# Side-chain swaps in a nanobody against SycN

The target is the type III secretion chaperone SycN: MLQDTIAAFARRMGMTGFVPSAGGLAAFDIDGVGRLYVEPSDDTLLVYLARAVPAHETHLPRRLLDLSHYRHAWPLPLQGGMHGGQAVVLTRLDGRTATAVDVENAAVLLAGVLDRATAPGEGA

The starting nanobody, numbered sequentially along its chain: DVQLVESGGGLVQAGGSLRLSCAASGFTFSSDLSYWGRQAPGKGREWVSGIFTRNGDTYYADSVKGRFTISRDNAKNTLYLQMNNLKPEDTALYYCARYVAGKGLRAYWGQGTQVTVSS

Every structure and outcome here is computed, so better and worse describe predicted interfaces, not measured affinities.

1. The first mutant, L33→P/G102→P, puts prolines into CDR1 and CDR3, and it ranks far worse than the starting design. Binder L33 originally rests on target G112, while the backbone of binder G102 hydrogen-bonds to target E104. With the prolines, the nanobody cannot be placed reliably. Proline restricts the backbone and has no amide hydrogen, so either swap could distort its loop, but their effects cannot be separated. The starting design remains the incumbent.

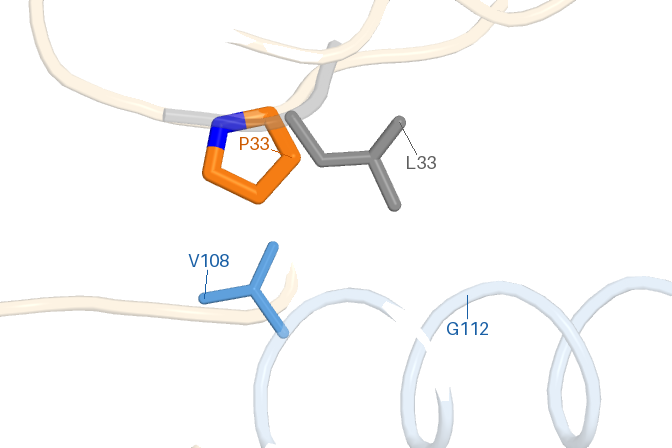
L33→P is laid onto the earlier design's pose near target V108 and G112, with the old side chain gray, the new one orange and target residues blue. Throughout, dashed lines are the polar contacts of just the one model drawn; a bond that most other predictions lack is treated as absent in the text.

2. A101→I, in CDR3, has a strongly negative predicted effect. The alanine's methyl group sits against target E104, on a helix, and the isoleucine mutant has no dependable docked arrangement. The likely reading is that the loop lies too close to the helix to accommodate a larger, branched side chain. Alanine stays.

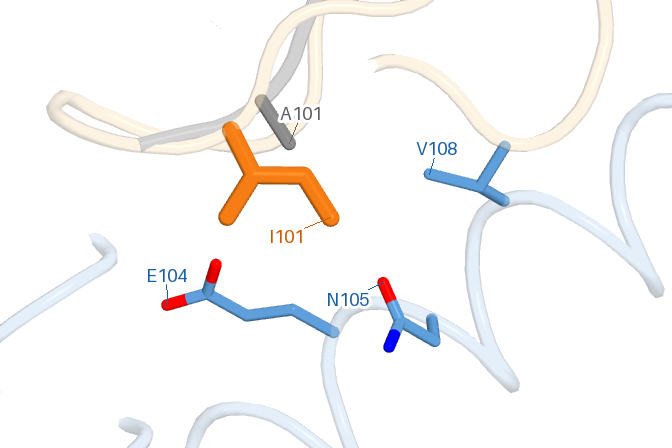
A101→I is shown with target E104, N105 and V108.

3. Pairing a CDR1 swap with one in CDR2, Y35→N/Y59→T ranks far below the incumbent. Binder Y35 both packs against target D115 and hydrogen-bonds to it, while binder Y59 leans on target W74. The shorter polar replacements probably cannot span the same gaps, although there is no trustworthy model of this complex to inspect. Either loss could be responsible, and both tyrosines are retained.

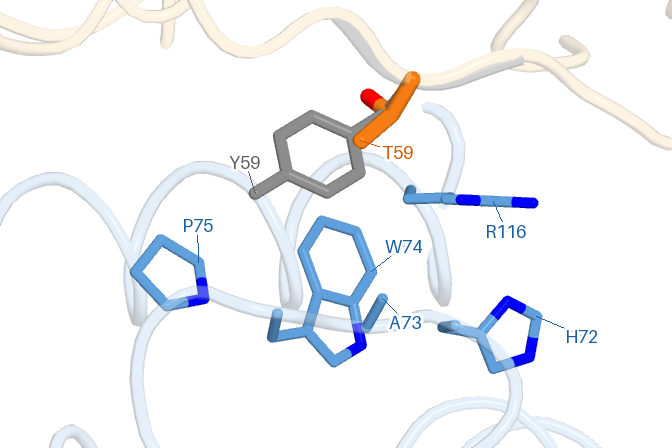
Y59→T is overlaid on the earlier design's pose beside target A73, W74 and P75.

4. With G102→R alone, the design ranks worse. The backbone hydrogen bond from this CDR3 glycine to target E104 disappears, and the arginine only grazes target R12. A positive charge near a glutamate might look attractive, but no salt bridge forms. Glycine may allow a backbone shape that other residues adopt less easily, which would also fit the proline mutant. The incumbent is unchanged.

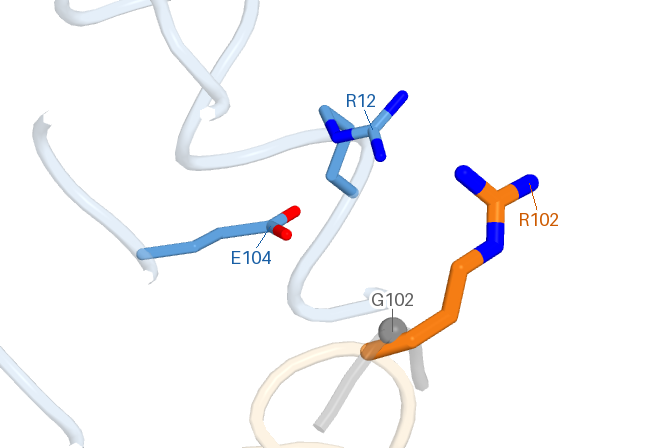
G102→R appears with target R12 and E104.

5. Further along CDR3, A107→R ranks far better. The binder's alanine scarcely reaches target V33, whereas arginine lies against it, hydrogen-bonds to the backbone of target G32 and forms a salt bridge with target D115. Binder framework residue W109 also gains contact with target P120. Arginine seems well suited here, with an aliphatic stem for the valine and a charged tip for the polar partners, and these gains apparently outweigh the like charge of nearby target R51. This mutant becomes the incumbent.

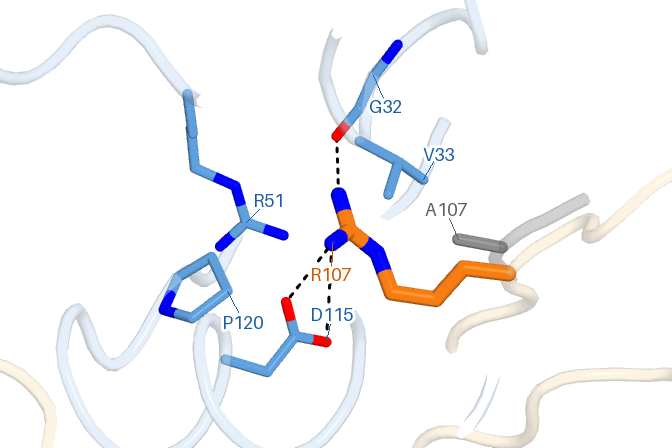
Binder A107→R is drawn among target G32, V33, R51, D115 and P120.

6. The CDR1 swap L33→I leaves the ranking essentially unchanged. In the incumbent, leucine touches target V108 and G112; isoleucine keeps both and adds target L109. This stretch of helix appears to accept either shape of aliphatic side chain, and the added contact brings no clear predicted benefit. Leucine is carried forward.

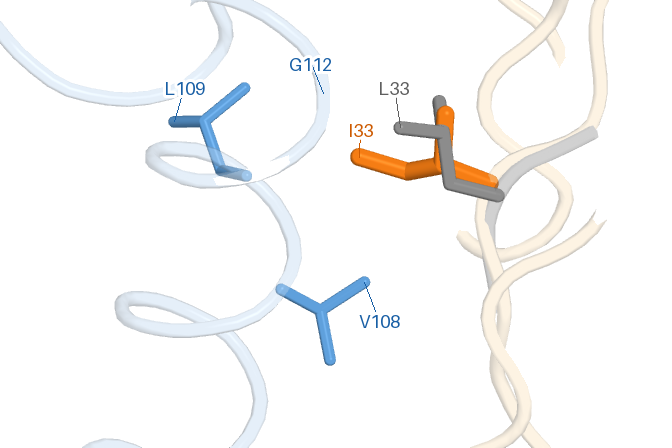
L33→I is shown beside target V108, L109 and G112.

7. For Y99→A/R107→W, both in CDR3, the predicted effect is large and negative. Binder Y99 normally packs against target V33, A111 and D115 and hydrogen-bonds to that aspartate, which is also the salt-bridge partner of binder R107. Alanine removes the ring and its hydroxyl, tryptophan removes the charge, and no convincing complex emerges. The mutant plausibly loses its hold around target D115, though neither swap can be blamed individually. Both are dropped.

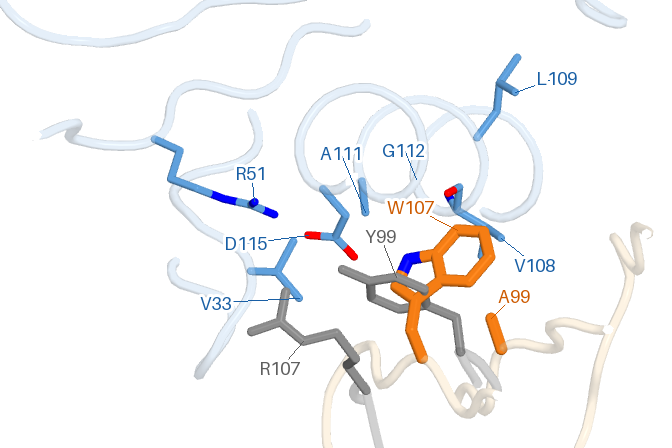
Y99→A and R107→W are displayed with target residues including V33, R51, A111 and D115.

8. Y99→K, with binder R107 left in place, ranks much worse than the incumbent. The prediction does not settle on a binding mode, so the lysine's contacts are unknown. In principle it could pair with target D115, but a flexible, charged chain is probably a poor substitute for a ring lying against the nonpolar target residues V33 and A111. Changing this position alone is enough to upset the modelled interface, and tyrosine stays.

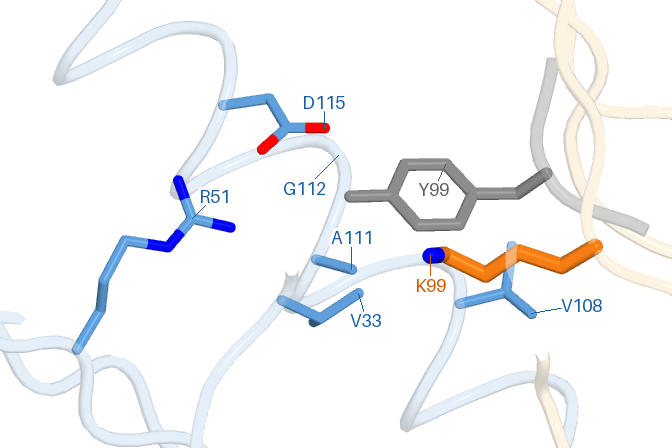
Y99→K is seen with target V33, A111, D115 and their neighbors.

9. The mutant Y59→V/Y99→L, altered in CDR2 and CDR3, ranks worse. Valine still meets target W74, but leucine keeps only target A111, giving up V33 and both the packing and the hydrogen bond with D115. A new hydrogen bond from binder S31 to target N105 does not make up the difference. The setback is milder than with lysine at 99, perhaps because leucine preserves some hydrophobic packing, although the accompanying valine clouds the comparison. Neither swap is kept.

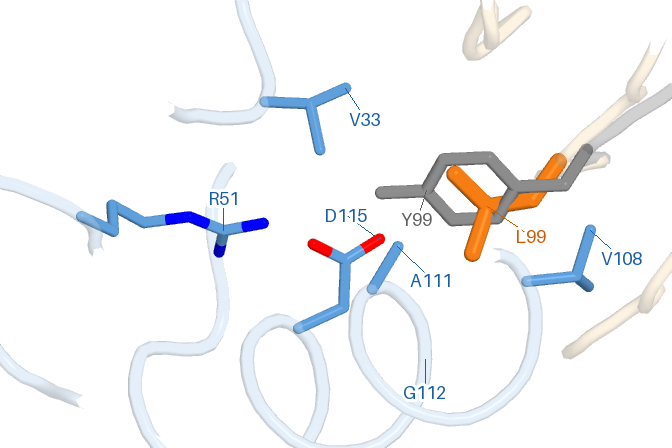
Y99→L is pictured near target V33, V108, A111 and D115.

10. R107→H on its own has a sharply negative predicted effect. Histidine is shorter than arginine and mostly uncharged at neutral pH, so it is unlikely to reproduce the salt bridge to target D115 or reach the backbone of target G32. That remains an inference, since the mutant's placement is uncertain. Together with the original alanine, it suggests that this CDR3 position benefits from length and positive charge. The incumbent keeps its arginine.

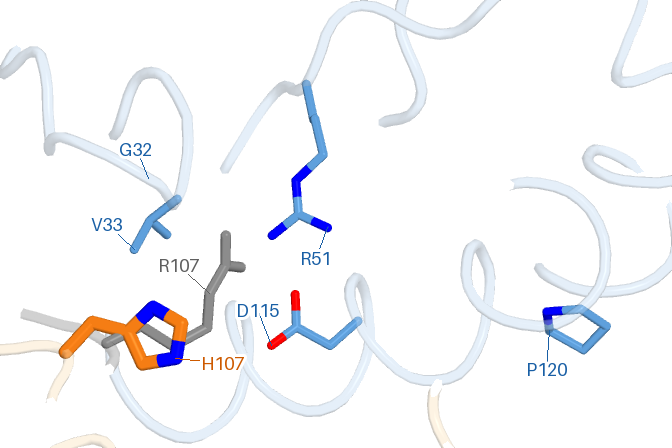
R107→H is shown with target G32, V33, R51 and D115.

11. Swapping a CDR3 leucine for an aromatic residue, L105→Y, gives a design that ranks far worse. Leucine occupies a hydrophobic patch made of target I30, A107 and V108. Tyrosine touches all of these and target M13 as well, so the contacts alone do not explain the drop. The rigid ring may crowd the site, or its hydroxyl may be buried without a partner. The swap is discarded.

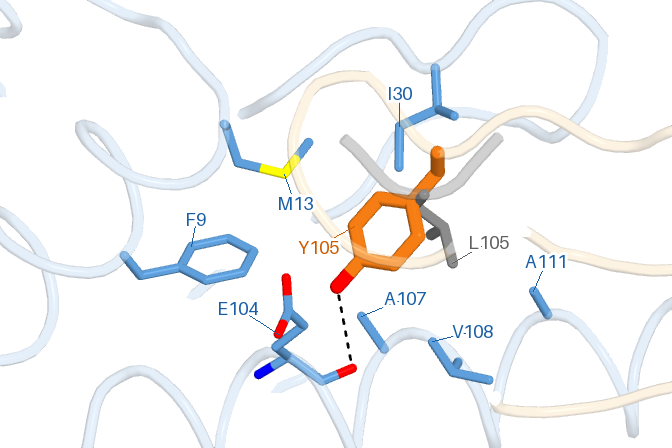
L105→Y is drawn among target F9, M13, I30, A107 and V108.

12. At the same position, L105→V ranks about level with the incumbent. Valine retains target I30 and V108 and trades target A107 for M13, while binder Y99 loses its contact with target V33. The patch thus seems to tolerate a smaller aliphatic residue much more readily than tyrosine. With no clear gain, leucine stays.

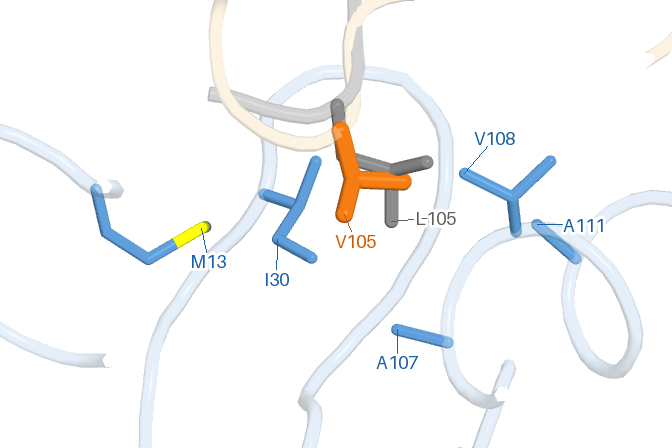
L105→V appears beside target M13, I30, A107 and V108.

13. The predicted effect of K103→N, also in CDR3, is positive. Lysine has no consistent partner on the target, and asparagine only brushes target R12. Next door, however, binder G104 regains a backbone-to-backbone hydrogen bond with R12 that was present in the starting design, while binder L33 loses contact with target G112. Removing a positive charge near the target's arginine, or introducing a residue comfortable in turns, may help the loop settle. This mutant is the new incumbent.

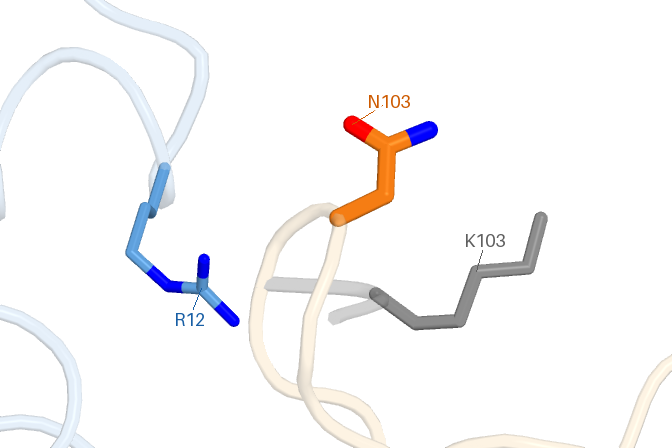
K103→N is shown with target R12.

14. In CDR2, R54→S makes no appreciable difference to the ranking. Arginine hydrogen-bonds to target N105, whereas serine makes no lasting contact, and binder L33 shifts its packing from target V108 to G112. The lost hydrogen bond appears to be worth little, as often happens when water can satisfy the same groups. The incumbent stands, with R54.

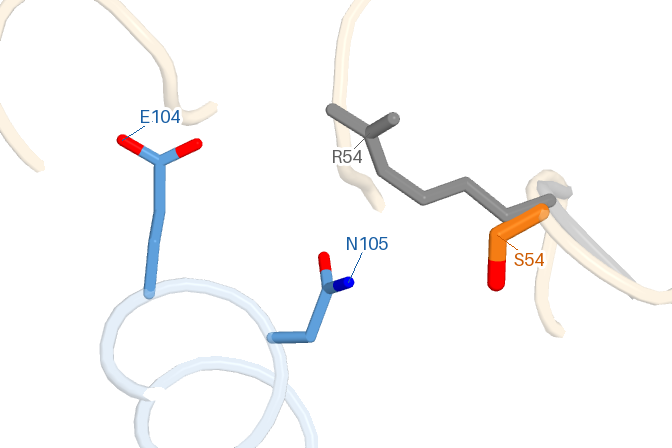
R54→S is pictured with target E104 and N105.

15. S31→A/D32→K, at adjacent CDR1 positions, ranks better. Neither serine nor alanine at 31 engages the target steadily. Binder D32 lies against target V108 but holds its negative charge close to target E104; lysine keeps that packing, forms a salt bridge with E104 and hydrogen-bonds to target N105. Turning repulsion into attraction is a plausible explanation, although no mutant separates it from the alanine swap. Both are carried into the new incumbent.

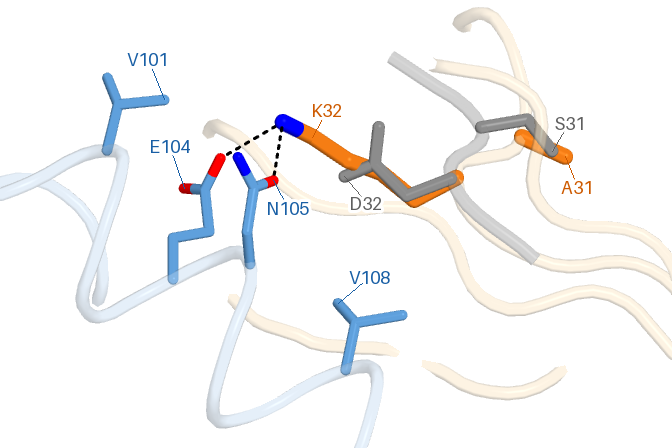
S31→A and D32→K are drawn with target V101, E104, N105 and V108.

16. K32→D/R107→A restores starting residues in CDR1 and CDR3, and it ranks far worse than the incumbent. It removes the side chains that form salt bridges to target E104 and D115, and the nanobody no longer docks with any certainty. The direction agrees with the earlier gains, but each reversion's share is unknown. The contacts also leave unexplained why docking becomes uncertain when the starting design has these same residues. Neither reversion is kept.

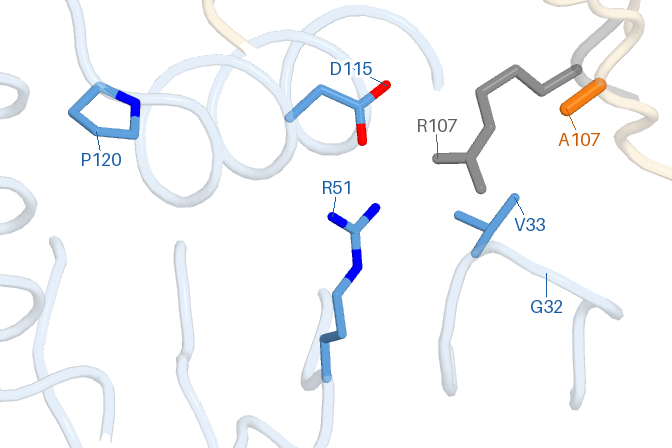
R107→A is displayed with target G32, V33, R51, D115 and P120.

The best design overall carries S31→A/D32→K/K103→N/A107→R. It ranks far better than the starting nanobody, and its interface is predicted with confidence.

Its sequence is: DVQLVESGGGLVQAGGSLRLSCAASGFTFSAKLSYWGRQAPGKGREWVSGIFTRNGDTYYADSVKGRFTISRDNAKNTLYLQMNNLKPEDTALYYCARYVAGNGLRRYWGQGTQVTVSS

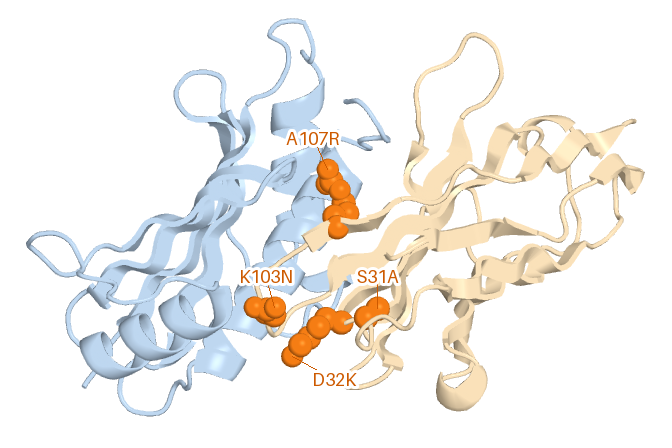
The whole final complex is shown with the target pale blue, the binder pale orange and the side chains that differ from the start as orange spheres.

Against SycN, the predictions favor a binder that covers the nonpolar face of the helix running through target E104 and D115 and meets those acidic residues with positive charges. Binder R107, opposite D115, is the best-supported gain, with binder Y35 and Y99 hydrogen-bonding to the same aspartate. Binder K32, introduced together with A31, complements E104. Within CDR3, the favored pattern is tyrosine at 99, small residues at 101 and 102, asparagine over lysine at 103, and leucine or valine at 105, with the backbone hydrogen-bonding to target E104 and R12.

Binder position 33 accepts leucine or isoleucine, and 54 can do without its arginine. Binder Y59 covers target W74, though it is never changed alone. Binder F52 and framework residues R45, W47, Y60, Y95 and W109 extend the modelled interface, but their importance is untested. The predictions argue against bulk at binder 101 or 102, tyrosine at 105, lysine at 99 and histidine at 107, and likewise against the paired prolines at 33 and 102 or shortening Y35 and Y59 together.